A nanobody against a PqqD family protein

The surface this nanobody covers on its target, a PqqD family protein from Bacillota, is made mostly of strands and their connecting loops, with helical residues alongside. It mixes hydrophobic side chains, charged groups and accessible backbone.

Target sequence: MYMLQFKPCRVIQSYKIEDNRAYIIGFNHVVELNSVSAVFWDMANGKNTVEQIIKRIVNVFDISDEDKVYDDICRLMEMLNQEGILIKNWDPLYKDKVGVLYEKNESL

Starting nanobody: QVQLQESGGGLVQPGGSLRLSCAASGFTFSDYLMYWVRQAPEKGLEWVSTIFRKDGDTYYKDSVKGRFTVSRDNAKNTLYLQMNSLKPEDAAQYYCARPKGNSGFGAYRGQGTQVTVSS

Here is the predicted structure of the unmutated complex.
């Protein structure tokens, strides 16, 4: 589980959380996340580790299979990253990369 | 099977108005947010407007804000887009869309309706 210390970070601000779902308004479509994925999205501020997010999810939803949650979160992170709306591991030592990512999202 | 069918497109002059409709079936319409996207020739899909299911909150692309109004009639399973003050850059194939959900990033879309703006 090498991603546990990753600090995922949203790179798009056009989203709304309603009825325990997250709706992300992108440049060409709207992404809908279920309640578990919405907790992930809400905590993906570049400051929480994946481990902290999983512990919150397991606690809130009373889930016994933490390894399944980890696998699902890693898959979600990859999908959101492929869409250009999430940085999988925010690292402040690479500040100029954040500017490049925002510029790429705007050009889509 | 989710079905969406757009209508109401046509040819208008600049400054004119059109009202698009989207008839929905195969799902509980009132449970979903709905949105409009458009595609001009030789361009990619572009998000236009979203309306949420519960409180009717609406969101617009900046270039259409104040000219376009999205609305819905949950009793008729119908989504609308009122387009006023149309410009040549608004000419496109317009699609209504519903998110697929479950961490899927696709959407259900209809066949689209053509909006042409010319003098």
């Amino acid at each position: 589980m090498y991603m546990l210390q990753f600090k995922p970070c949203r790179v798009i601000q056009s989203y709304k959380i309603e009825d325990n779902r997250a709706y992300i308004i992108g440049f060409n479509h709207v992404v809908e996340l279920n309640s578990v994925s919405a907790v992930f999205w809400d905590m993906a501020n570049g400051k929480n580790t994946v481990e902290q997010i999983i512990k919150r999810i397991v606690n809130v939803f009373d889930i016994s299979d933490e390894d399944k949650v980890y696998d699902d979160i890693c898959r979600l992170m990859e999908m959101l990253n492929q869409e250009g709306i999430l940085i999988k591991n925010w690292d402040p030592l690479y500040k100029d990369k954040v500017g490049v990512l925002y510029e790429k999202n705007e050009s889509l | 099977q989710v079905q969406l069918q757009e209508s109401g497109g046509g040819l208008v002059q600049p400054g004119g108005s059109l009202r698009l409709s989207c008839a929905a079936s195969g799902f509980t319409f009132s449970d979903y947010l709905m949105y409009w996207v458009r595609q001009a020739p030789e361009k990619g899909l572009e998000w236009v407007s979203t309306i949420f299911r519960k409180d009717g909150d609406t969101y617009y692309k900046d270039s259409v804000k104040g000219r376009f109004t999205v609305s819905r009639d949950n009793a008729k399973n119908t989504l609308y887009l009122q387009m006023n003050s149309l410009k040549p850059e608004d000419a496109a194939q317009y699609y209504c869309a519903r998110p697929k959900g479950n961490s899927g990033f696709g959407a259900y879309r209809g066949q689209g309706t053509q909006v042409t703006v010319s003098s």

All structures and binding outcomes here come from computation rather than experiment. Residues are numbered sequentially along each chain, not by an antibody scheme.

At the start, the binder's CDR1 loop rests on target Tyr23, His29 and Val30, while CDR2 forms salt bridges with target Lys16 and Asp19. Framework Trp47 meets the target around Phe27, and CDR3 reaches target Met79 and Glu83. Each variant is built on the best design so far, the template, and compared with it. Edits are always in the binder.

What happens with Ser103→Asn and Phe105→Pro together in CDR3? The serine only grazes the target, while the phenylalanine lies against target Val31, Met79, Leu80 and Glu83.

Result: The modelled interface improves greatly, and this variant becomes the template. Asn103 contacts target Leu33 and Asn34, hydrogen bonding to the Asn34 backbone and to Ser37. Pro105 meets target His29, Met79 and Glu83, and binder Arg53 gains a salt bridge to target Glu18. The new hydrogen bonds plausibly help, though neither edit is tested alone.

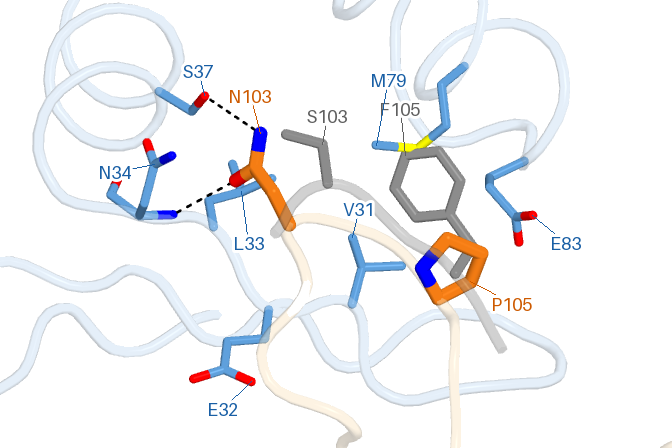
Ser103→Asn and Phe105→Pro near target Asn34, Ser37, Met79 and Glu83, with old side chains gray, new ones orange and target residues blue. Only one of the repeated predictions is pictured each time, with dashes for its possible hydrogen bonds; a bond that most other predictions lack is treated as absent in the text.

In CDR2, Phe52 rests on target Lys16 and Tyr23. What does Phe52→Leu do?

Result: The variant ranks far worse, so Phe52 stays. No reliable binding pose emerges, leaving no new contacts to inspect. A flat ring may fit against the tyrosine and the lysine's carbon chain in a way that branched leucine cannot.

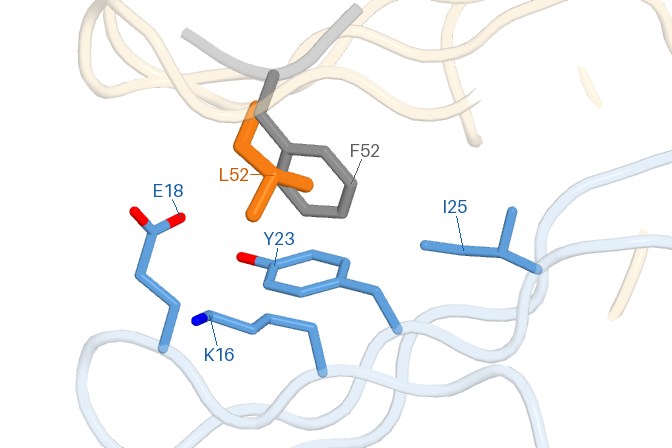
Phe52→Leu beside target Lys16, Glu18, Tyr23 and Ile25.

How does the pair Asn103→Phe and Gly104→Arg fare? The asparagine hydrogen bonds to target Asn34 and Ser37, and the glycine bonds backbone to backbone with target Glu32.

Result: The modelled interface deteriorates sharply, and the template stands. Phe103 touches target Asn34 without the hydrogen bonds, and Arg104 finds no lasting partner. Binder Pro99 and Pro105 lose target Glu32 and His29, respectively, suggesting that the bulkier pair displaces the loop.

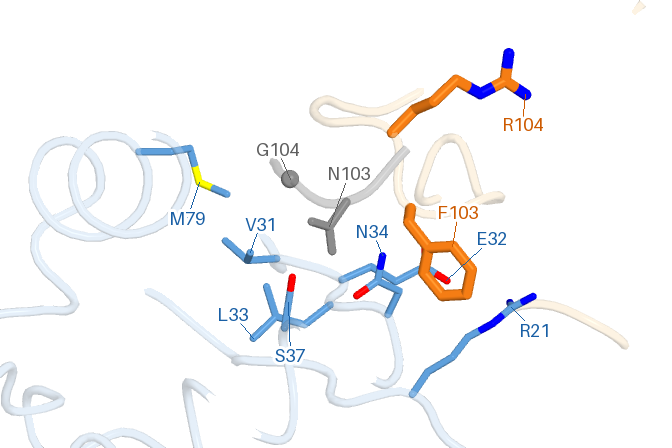
Asn103→Phe and Gly104→Arg near target Glu32, Asn34 and Ser37.

The template's Pro99, in CDR3, touches target Glu32. What follows from Pro99→Leu?

Result: This variant ranks better, and Leu99 is carried forward. It keeps target Glu32 and also reaches Tyr23 and Val30, probably covering that hydrophobic patch more fully. Meanwhile binder Tyr59 shifts from target Ile25 to Ser14, and binder Tyr35 leaves target His29.

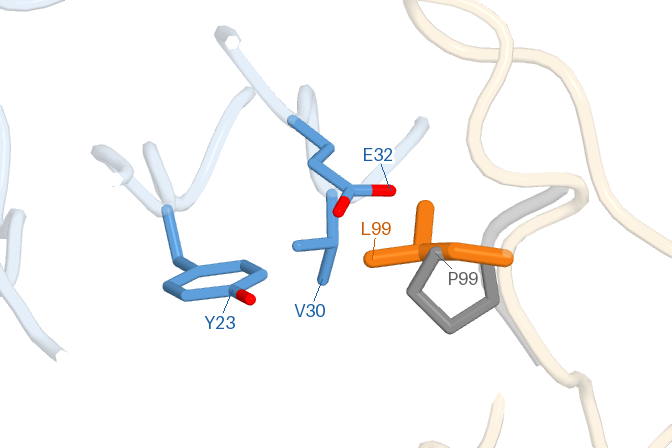
Pro99→Leu with target Tyr23, Val30 and Glu32.

What about Tyr32→His, at a CDR1 position with no persistent target contact?

Result: The ranking is essentially unchanged, and the template keeps tyrosine. Histidine finds no partner either, which fits a position outside the interface.

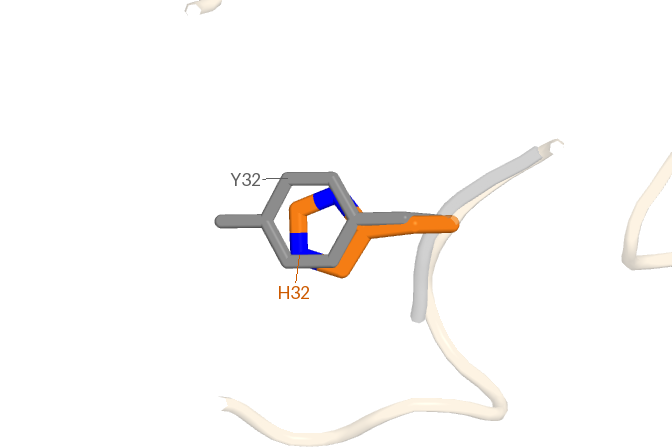
Tyr32→His, with no target residue near enough to draw.

Also in CDR1, Tyr35 lies against target Val30. How does the interface respond to Tyr35→Lys?

Result: The design ranks far worse and is set aside. Its placement on the target is too uncertain to read contacts from. A likely difficulty is that a charged, flexible chain replaces an aromatic ring next to a hydrophobic valine.

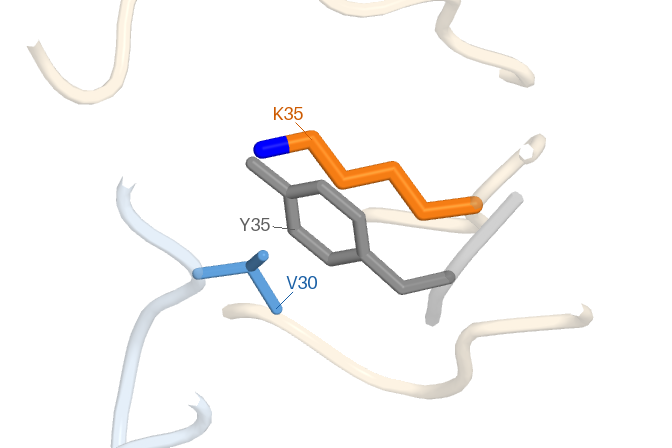
Tyr35→Lys beside target Val30.

What comes of combining Asp55→Lys, Leu99→Tyr and Gly101→Arg? Asp55 pairs with target Lys16, though it is near the like-charged Glu18. Leu99 covers target Tyr23, Val30 and Glu32, and Gly101 brushes target Arg21 and Glu32.

Result: The modelled interface deteriorates greatly, and none of the edits is kept. Lys55 loses the salt bridge, Tyr99 retains leucine's partners, and Arg101 brings positive charge close to target Arg21. CDR1 gains contacts, while binder Trp47 and Tyr59 lose some. Mismatched charge is a reasonable explanation, but the edits are not separated.

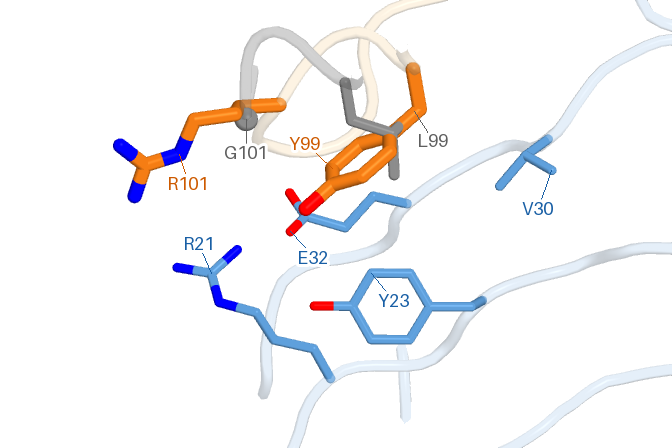
Leu99→Tyr and Gly101→Arg near target Arg21, Tyr23, Val30 and Glu32.

Where do Tyr32→His, Tyr59→Trp and Asn102→Asp take the design? Of the old residues, only Tyr59 in CDR2 consistently touches the target, at Ser14.

Result: The modelled interface improves, and all three edits enter the template. Trp59 spreads across target Ser14, Tyr15, Lys16 and Ile25, while His32 and Asp102 make no lasting contact and binder Trp47 loses target Asn28. The broader ring is a plausible contributor, since His32 alone changes little, but an effect of Asp102 cannot be excluded.

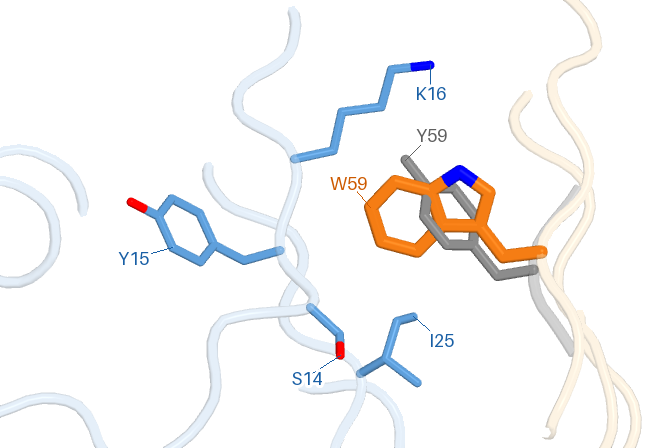
Tyr59→Trp with target Ser14, Tyr15, Lys16 and Ile25.

With Leu99 sitting on target Tyr23, Val30 and Glu32, what is the effect of Leu99→His?

Result: It ranks far worse, and leucine remains. His99 touches target Val30, Val31 and Glu32 and hydrogen bonds to the Val30 backbone, but gives up Tyr23. Binder Asn103 also loses its packing against target Asn34. The polar bond apparently does not repay the lost hydrophobic cover.

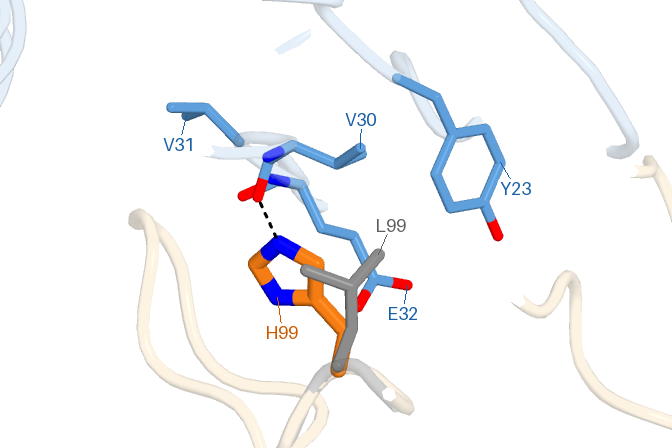
Leu99→His among target Tyr23, Val30, Val31 and Glu32.

Binder Pro105 now contacts target His29 and Glu83. How does Pro105→Leu compare?

Result: The variant ranks worse, so proline is retained. Leu105 keeps both partners and adds target Met79, and binder Thr50 reaches target Ile25. These contacts do not explain the decline; perhaps proline's rigidity helps shape the loop.

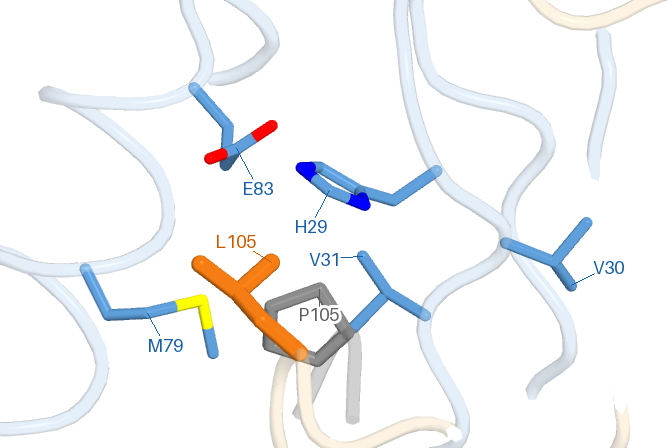
Pro105→Leu near target His29, Met79 and Glu83.

What if Tyr35→Ile comes with Arg53→His? The tyrosine leans on target Val30, and the arginine forms a salt bridge with target Asp19.

Result: A large deterioration in the modelled interface leaves the template as it is. Ile35 still touches target Val30, while His53 trades the salt bridge for contact with target Tyr23. Some packing is gained elsewhere, but binder Trp47 loses its backbone bond to target Phe27, and binder Trp59 leaves target Ser14. Either edit could be shifting how the binder sits.

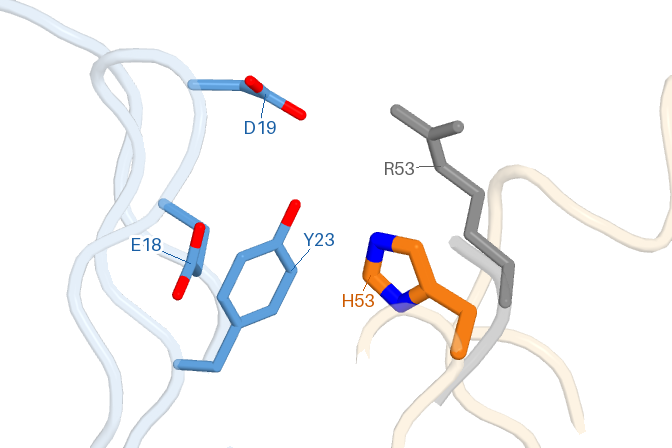
Arg53→His beside target Glu18, Asp19 and Tyr23.

Binder Asn103 bonds to target Asn34 and Ser37, and binder Gly104 to the backbone of target Glu32. What do Asn103→Ser and Gly104→Tyr bring?

Result: The pair ranks far worse and is dropped. Ser103 has no stable contact. Tyr104 hydrogen bonds to target His29 and Glu83 and lies against Val31 and Met79, and binder Asp102 pairs with target Arg21. These gains seem unable to replace the original hydrogen bonds, which are all gone from the edited positions.

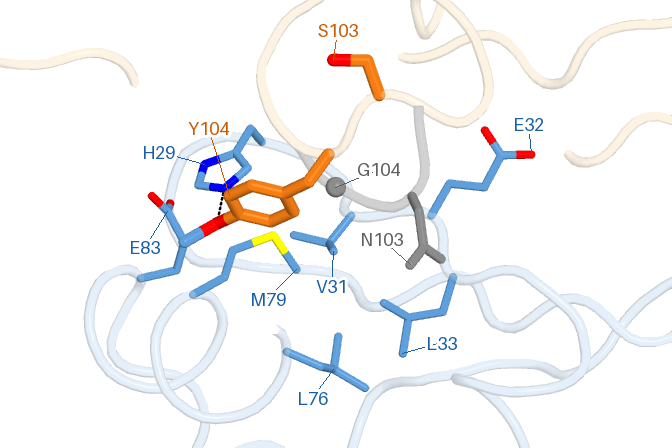
Asn103→Ser and Gly104→Tyr near target His29, Val31, Glu32, Met79 and Glu83.

What does Arg53→Ala do, given the arginine's salt bridge to target Asp19?

Result: The ranking holds about level, and the template keeps arginine. Ala53 merely skims target Glu18, so the bridge appears dispensable, perhaps because binder Lys54 also pairs with target Asp19. This casts suspicion on Ile35 in the earlier pair, although His53 could carry its own cost.

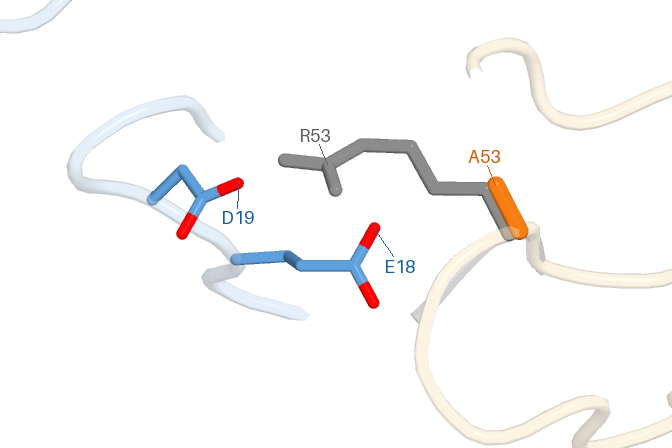
Arg53→Ala with target Glu18 and Asp19.

How do Asn103→Thr and Gly104→Ile perform in place of the residues bonded to target Asn34, Ser37 and Glu32?

Result: The modelled interface deteriorates severely, and neither edit is adopted. Thr103 takes over the backbone bond to target Glu32, Ile104 has no settled contact, and binder Pro105 leaves target His29 and Glu83. Binder Asp102 now meets target Arg21 and Glu32, so the loop seems to have slipped along the strand.

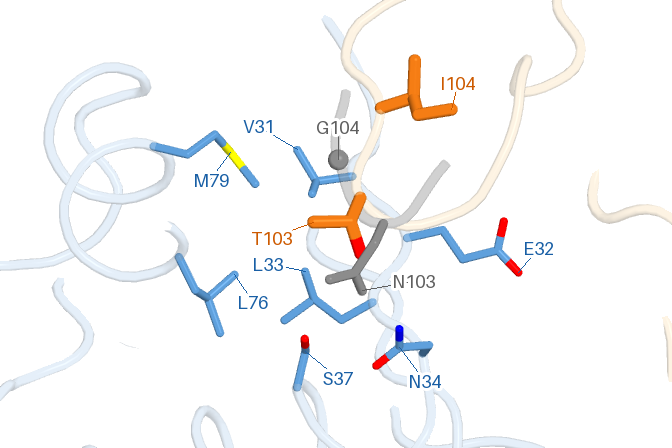
Asn103→Thr and Gly104→Ile near target Glu32, Leu33, Asn34 and Ser37.

And Leu99→Lys, where the leucine contacts target Tyr23, Val30 and the acidic Glu32?

Result: Lysine ranks worse and is not kept. It touches target Val30 and Glu32 and hydrogen bonds to the Val30 backbone, but forms no salt bridge. Both it and binder Phe52 are out of contact with target Tyr23. As with histidine, uncovering that ring probably outweighs the new hydrogen bonds, which here include ones from the backbones of binder Lys54 and Gly101.

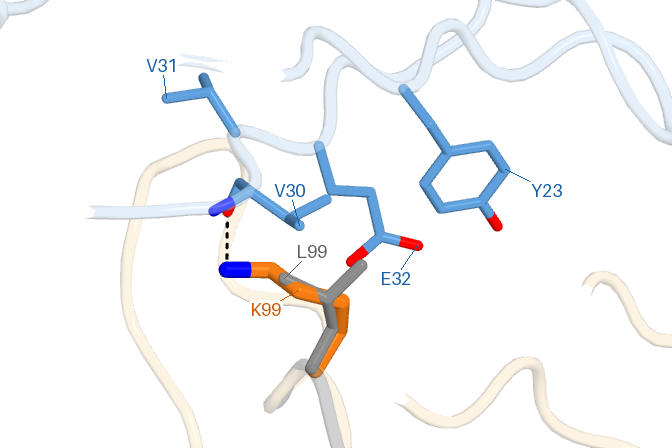
Leu99→Lys among target Tyr23, Val30, Val31 and Glu32.

What does Asn103→His do by itself, where asparagine bonds to target Ser37 and the Asn34 backbone?

Result: The modelled interface deteriorates, and Asn103 stays. His103 touches target Leu33 and Asn34 and preserves the bond to Ser37, but loses the one to the backbone. Asparagine's amide seems better shaped to serve both partners.

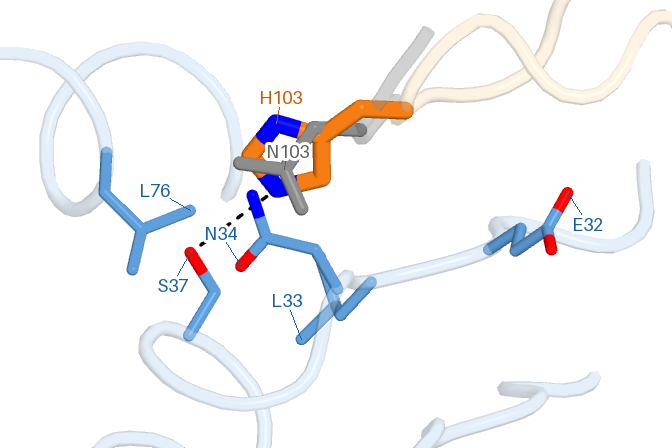
Asn103→His beside target Leu33, Asn34 and Ser37.

The best design overall carries Tyr32→His, Tyr59→Trp, Pro99→Leu, Asn102→Asp, Ser103→Asn and Phe105→Pro. It ranks far better than the start, and its interface is predicted with confidence.

Final sequence: QVQLQESGGGLVQPGGSLRLSCAASGFTFSDHLMYWVRQAPEKGLEWVSTIFRKDGDTWYKDSVKGRFTVSRDNAKNTLYLQMNSLKPEDAAQYYCARLKGDNGPGAYRGQGTQVTVSS

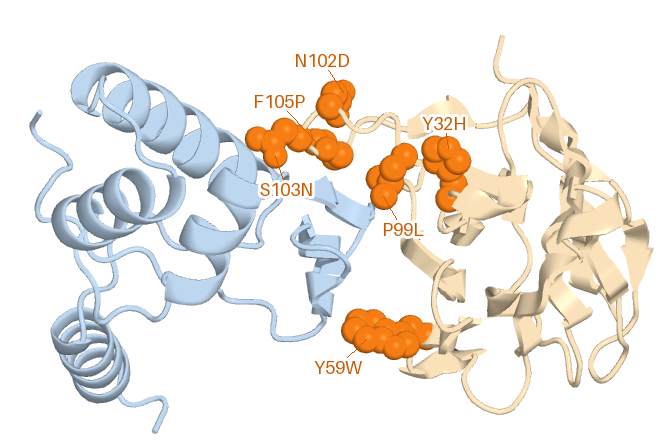
The whole final complex, with the target pale blue, the binder pale orange and side chains that differ from the start as orange spheres.

What, then, does this target want from a binder? In CDR3, the predictions favor hydrophobic leucine at 99 over target Tyr23 and Val30, asparagine at 103 for target Asn34 and Ser37, and proline at 105 against target His29 and Glu83. Glycine at 104 appears to suit backbone pairing with target Glu32, though it is only ever replaced together with 103. Elsewhere they favor aromatic rings: Tyr35 on target Val30, Phe52 on target Lys16 and Tyr23, and probably Trp59 across target Ser14 to Lys16 and Ile25. The best design also keeps Trp47's backbone bond to target Phe27 and acidic residues at 55 and 57 facing target Lys16, while binder position 32 tolerates histidine and 53 tolerates alanine.

The predictions argue against polar or charged replacements for Leu99, lysine at 35, losing the ring at 52 and, less certainly, bulk at 104 or positive charge near target Lys16 and Arg21. Extra contacts are no sure gain when they disturb the CDR3 hydrogen bonds or uncover target Tyr23.